Side-chain variants of a nanobody directed at a histidine kinase

Target, a histidine kinase from Pseudomonadota (possibly a single domain of it): MRSAPPQILYIEDNPVNQLVVEELVAQRPHLQLSCSPDGASGLEAARRQHPQLILLDMQLPDMDGYEVMRLLQADALTAGIPCIALSANAMPEDIRRALAAGFAAYWTKPIDFKAFLAGLDERFPADA

Starting nanobody: QVQLQESGGGLVQAGGSLRLSCAASGSTSLIFVTGWYRQAPGKEREFVAAILSSGRTRYRDSVKGRFTISRDNAKNTVYLQMNSLKPEDTAVYYCAAILLIDNRYYEYWGQGTQVTVSS

The site on the target combined a hydrophobic patch (Pro15, Val16, Leu19, Val20 and Phe113) with the acidic Glu22, Glu23 and Asp112. Residues are numbered sequentially along each chain, not by an antibody scheme. All structures and shifts in binding were computed, and none was measured. Each step modified the working design, the best variant so far, which was replaced only when predicted binding improved.

In step 1, Arg58→Leu with Tyr105→Met was expected to leave the complex about as stable as before. In CDR2, Leu58 gave up the salt bridge to target Glu22 but kept Leu19 and reached Pro15. In CDR3, Met105 traded a hydrogen bond to target Asn17 for contact with Val20. New nonpolar contacts may have offset the polar losses.

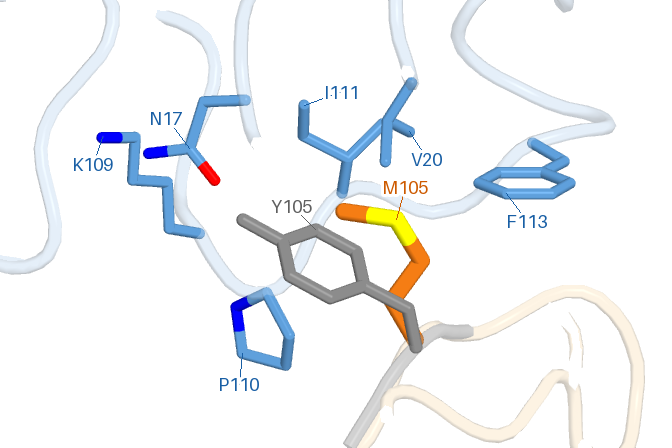
Tyr105→Met near target Asn17, Val20 and Phe113, with the old side chain gray, the new one orange and target residues blue. The close-ups each come from a single predicted structure, whose polar contacts are dashed; the discussion ignores those that don't recur across predictions.

Asn103→Met, in step 2, had essentially no effect on predicted binding. This CDR3 position lost its backbone hydrogen bond to target Phe113, but methionine lay against both Phe113 and Lys114, perhaps in compensation.

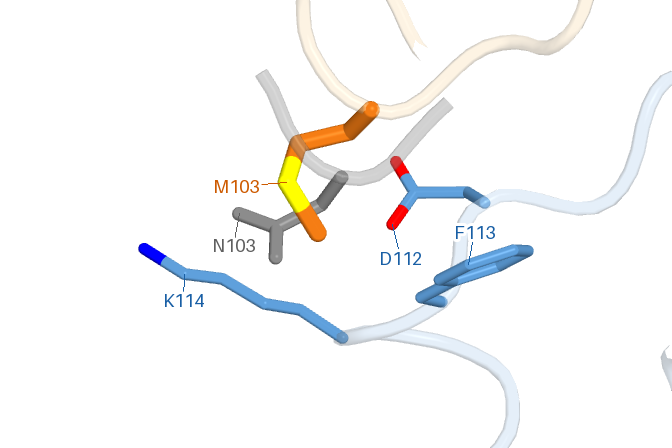
Asn103→Met beside target Phe113 and Lys114.

When step 3 introduced Leu52→Tyr, the prediction was looser binding. The CDR2 leucine had rested against target Leu19 and Glu23, whereas tyrosine could not be placed reliably. Its ring may have been too bulky for the space.

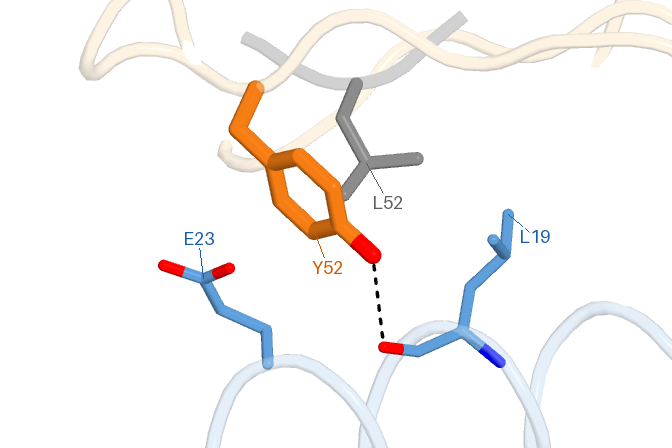
Leu52→Tyr beside target Leu19 and Glu23.

In step 4, Ile98→Leu was expected to strengthen the complex, and it entered the working design. The CDR3 isoleucine had lain against target Val16, which leucine only grazed, so the contacts did not explain the gain.

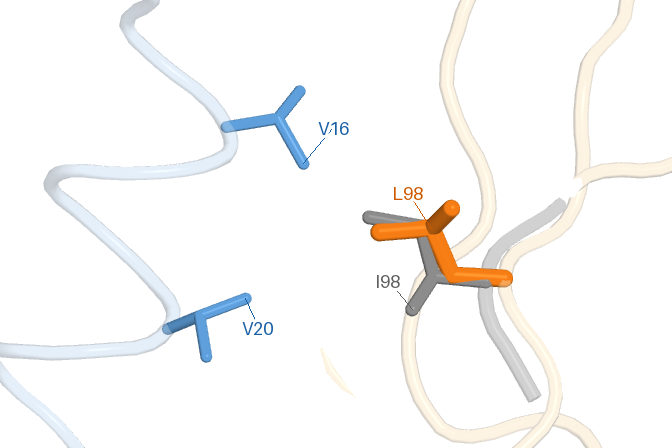
Ile98→Leu near target Val16 and Val20.

Arg56→Leu with Arg58→His, in step 5, greatly weakened predicted binding. Both CDR2 arginines had leaned on target Leu19. Arg56 had formed a salt bridge with target Glu23, and Arg58 another with Glu22, plus a hydrogen bond to Gln18. Neither replacement had a dependable position. Removing positive charge opposite the glutamates was a likely cause.

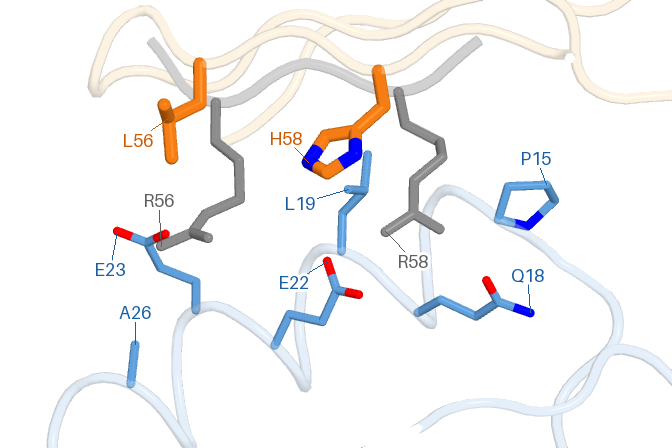
Arg56→Leu and Arg58→His near target Leu19, Glu22 and Glu23.

With Phe32→Tyr and Leu52→Arg in step 6, modelled binding became much looser. Phe32, in CDR1, had contacted target Val20 and Phe113, and binder Leu52 had met Leu19 and Glu23. The placement of both new residues was uncertain. Polar groups may have suited these largely hydrophobic contacts poorly, despite the nearby glutamate.

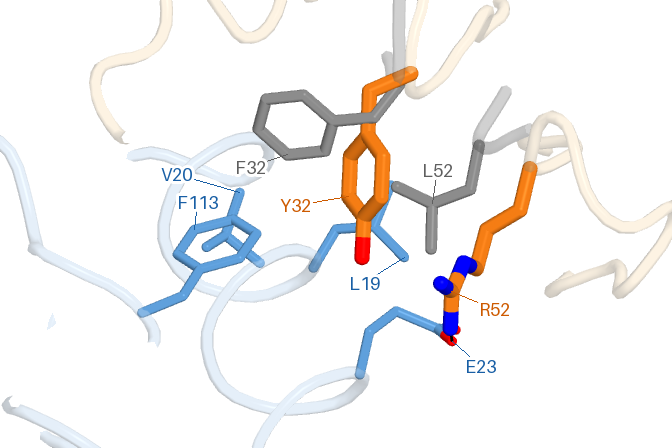
Phe32→Tyr and Leu52→Arg near target Leu19, Val20, Glu23 and Phe113.

In step 7, Val33→Leu was predicted to strengthen the complex and was carried forward. The CDR1 valine had only brushed target Val16 and Val20. Leucine settled against Val16, and binder Phe32 gained contact with target Glu23. The longer side chain probably closed a gap over the hydrophobic patch.

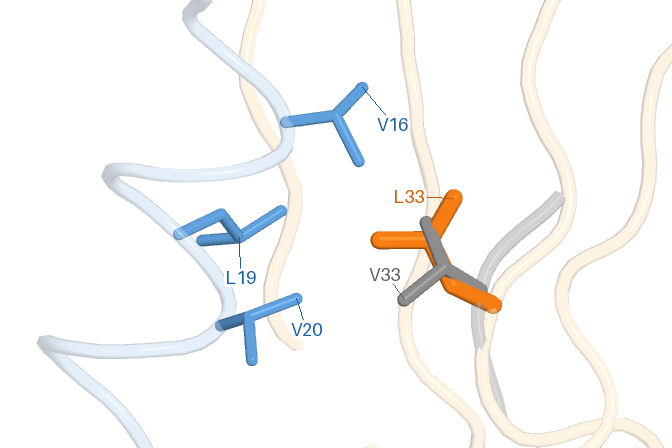
Val33→Leu beside target Val16, Leu19 and Val20.

Ser54→Ile, in step 8, reduced predicted binding. The CDR2 serine had hydrogen-bonded to target Glu23, which isoleucine could only lie against. Binder Leu33 gained target Leu19, but Phe32 lost target Glu23 and Tyr105 lost target Val20. A hydroxyl was presumably a better partner for the carboxylate than a hydrocarbon.

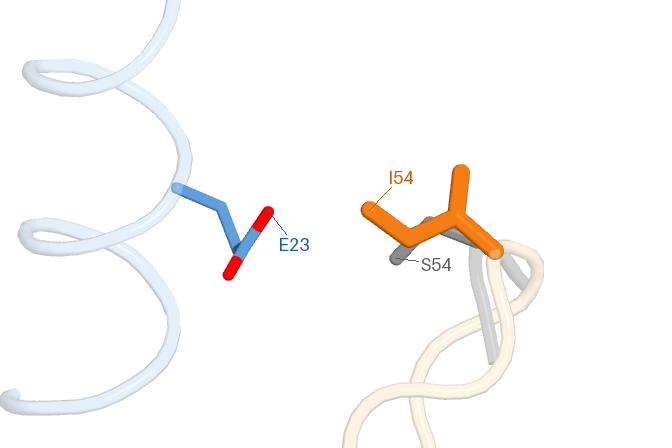
Ser54→Ile beside target Glu23.

When step 9 introduced Phe32→Tyr and Leu100→Trp, the prediction was far looser binding. Tyr32 kept target Val20 and Phe113 but lost Glu23, while Trp100, in CDR3, kept target Phe113 and added Asp112. Binder Asn103 lost its backbone hydrogen bond to Phe113, and Tyr105 its contact with Val20, suggesting that the added bulk displaced CDR3.

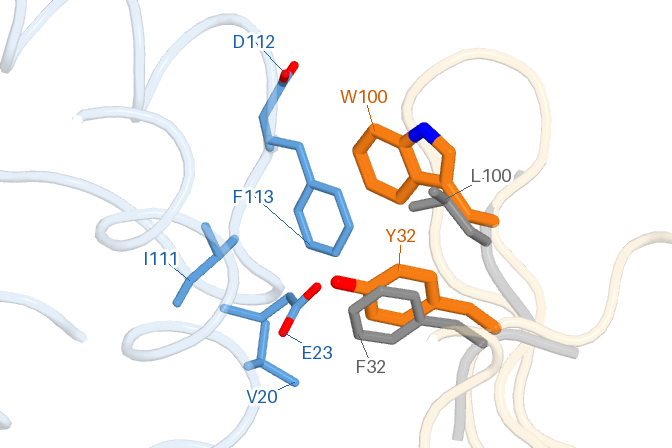
Phe32→Tyr and Leu100→Trp near target Val20, Asp112 and Phe113.

In step 10, Arg56→Tyr was expected to weaken the complex severely. Arginine had formed a salt bridge with target Glu23, and tyrosine took no well-defined position. A neutral, rigid ring was apparently a poor substitute for a flexible cation facing this acidic surface.

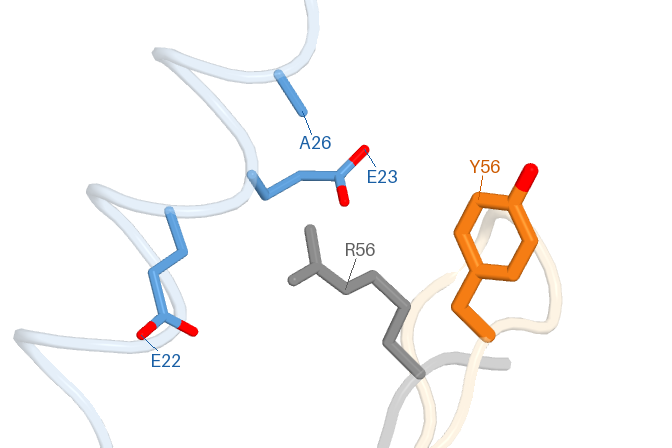
Arg56→Tyr near target Glu22, Glu23 and Ala26.

Leu100→Phe with Arg104→Asn, in step 11, sharply reduced computed binding. Phe100 still met target Phe113, but the shorter Asn104 lost arginine's contact with target Asp112 and found no stable alternative. As in step 9, binder Asn103 lost its backbone hydrogen bond and Tyr105 left target Val20. The repetition hinted that an aromatic residue at 100 disturbed CDR3, although neither step isolated it.

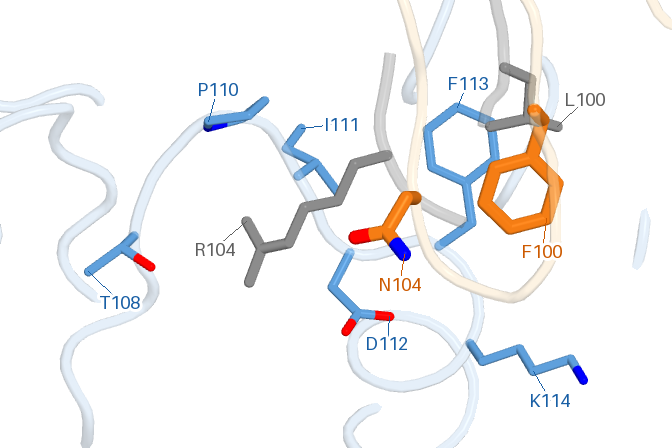
Leu100→Phe and Arg104→Asn near target Asp112 and Phe113.

With Leu33→Phe and Arg58→Asn in step 12, modelled binding was much looser. Leu33 had contacted target Val16, and Arg58 had engaged target Leu19 and Glu22. Neither substitute could be located with confidence. Crowding at 33, lost reach and charge at 58, or both could have been responsible.

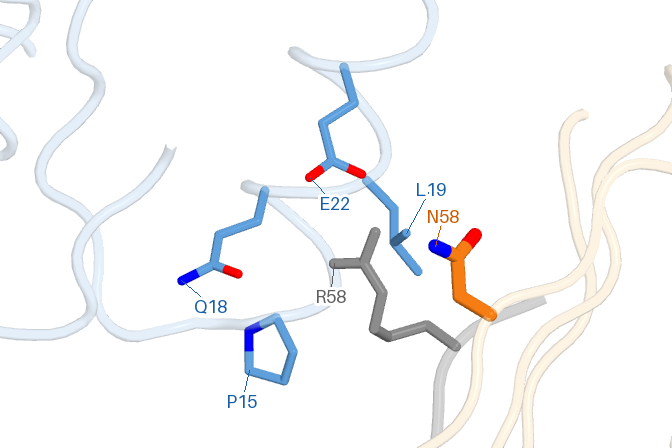
Arg58→Asn near target Gln18, Leu19 and Glu22.

In step 13, Arg58→Phe was predicted to weaken the complex greatly. Arginine had lain along target Leu19 and paired with Glu22, while the ring had no reliable placement. Since leucine had been tolerated here alongside Tyr105→Met, shape or flexibility probably mattered as well as the salt bridge.

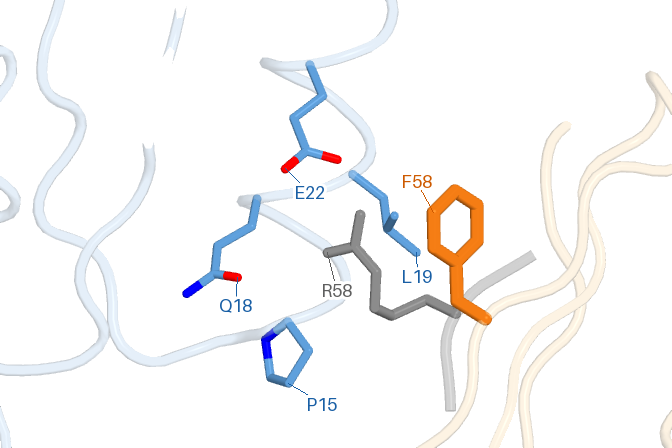
Arg58→Phe near target Pro15, Leu19 and Glu22.

Leu52→Val with Arg104→Lys, in step 14, improved predicted binding, and both changes were retained. Val52 still met target Leu19 and Glu23, and Lys104 kept a positive charge against target Asp112. Binder Leu33 also reached target Leu19. The smaller valine may have allowed a closer fit, but its contribution could not be separated from that of lysine.

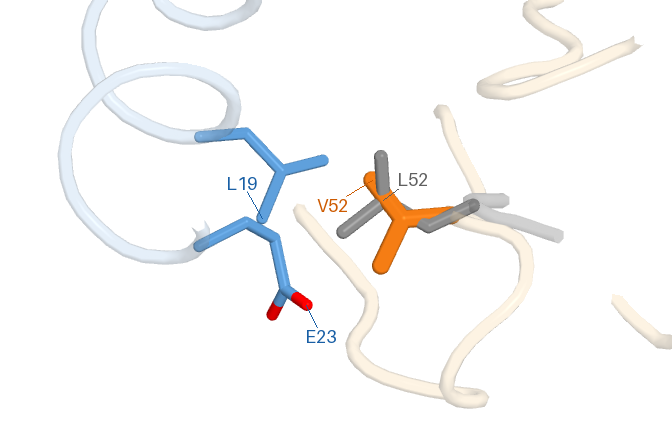
Leu52→Val beside target Leu19 and Glu23.

When step 15 introduced Leu98→Gln, computed binding loosened. Both side chains made only marginal contact with target Val16 and Val20, but binder Lys104 lost target Asp112. A polar amide may have been unfavorable beside the valines or may have shifted CDR3.

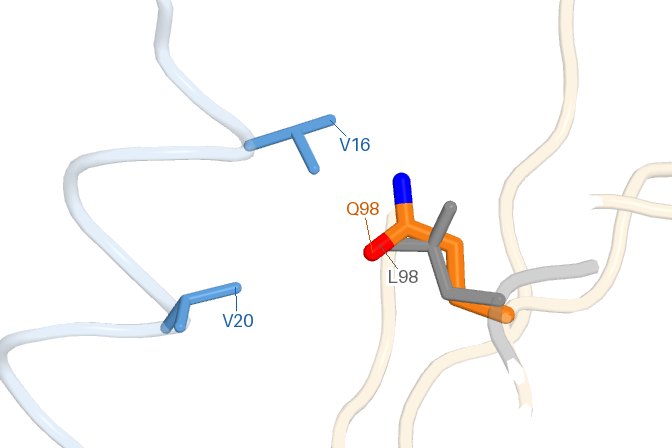
Leu98→Gln near target Val16 and Val20.

In step 16, Val52→Ala with Tyr105→Leu was expected to strengthen the complex, and the pair joined the working design. Ala52 preserved contact with target Leu19 and Glu23. Leu105 gave up target Pro110 and the hydrogen bond to Asn17, sitting against Val20 and Phe113. Binder Arg56 gained target Glu22, while Asn103 added packing against target Phe113 and a hydrogen bond to the Lys114 backbone. Together, the smaller side chains may have let their neighbors approach more closely.

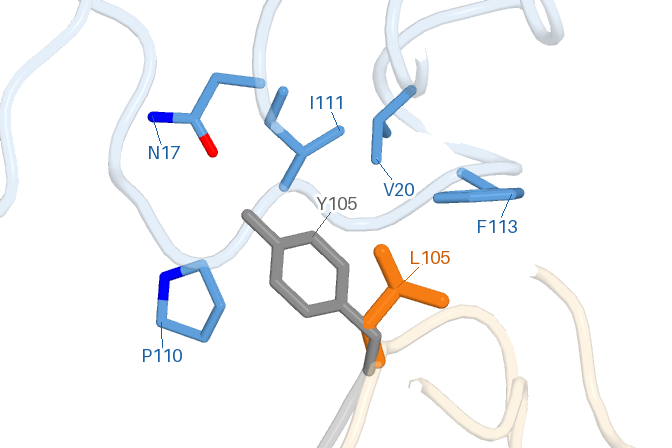
Tyr105→Leu near target Asn17, Val20, Pro110 and Phe113.

Ala52→Met with Arg56→Tyr, in step 17, weakened predicted binding. Met52 kept alanine's partners, but Tyr56 lost target Leu19, Glu22 and the salt bridge to Glu23, which it merely skimmed. Binder Asn103 also lost its hydrogen bond to target Lys114. Given step 10, removal of the arginine was the likelier cause.

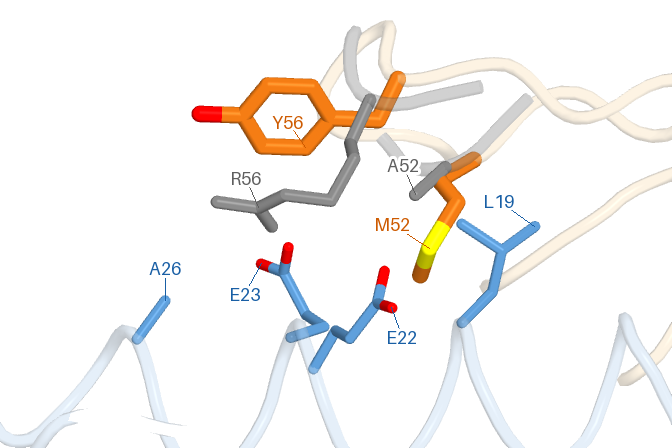
Ala52→Met and Arg56→Tyr near target Leu19, Glu22 and Glu23.

The best design overall came from step 16 and was predicted to bind far better than the start, from which it differed by Val33→Leu, Leu52→Ala, Ile98→Leu, Arg104→Lys and Tyr105→Leu. Its interface was modelled with confidence.

Final nanobody: QVQLQESGGGLVQAGGSLRLSCAASGSTSLIFLTGWYRQAPGKEREFVAAIASSGRTRYRDSVKGRFTISRDNAKNTVYLQMNSLKPEDTAVYYCAALLLIDNKLYEYWGQGTQVTVSS

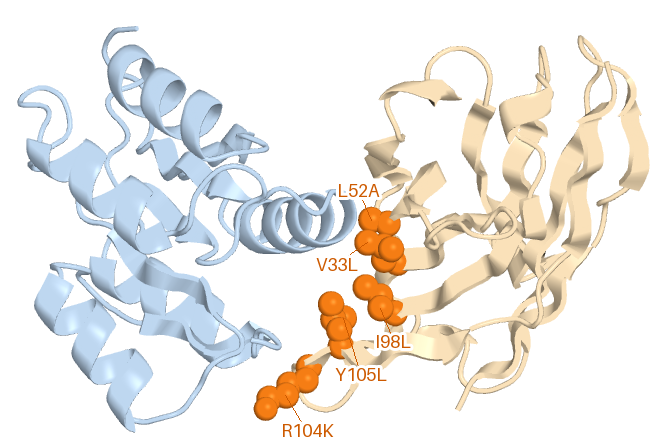
The final complex, with the target pale blue, the binder pale orange and side chains differing from the start as orange spheres.

Against this target, the predictions favored nonpolar coverage of the hydrophobic patch. Binder Leu33 and framework Phe47 together covered target Pro15, Val16 and Leu19, while binder Phe32, Leu100 and Leu105 gathered around target Phe113. Leucine was preferred at 98, and small residues appeared to suit 52, although they were tested only in paired changes. The target's acidic residues were best met by cations or a hydrogen-bond donor: binder Ser54 and Arg56 at Glu23, Arg58 at Glu22, and Lys104 at Asp112. Binder Asn103 bonded to the target backbone, though methionine was tolerated there.

The predictions disfavored the aromatic residues tried at binder positions 52, 56 and 58, isoleucine at 54 and glutamine at 98. On the weaker evidence of paired changes, they also argued against tyrosine at 32, arginine at 52 and aromatic rings at 33 or 100.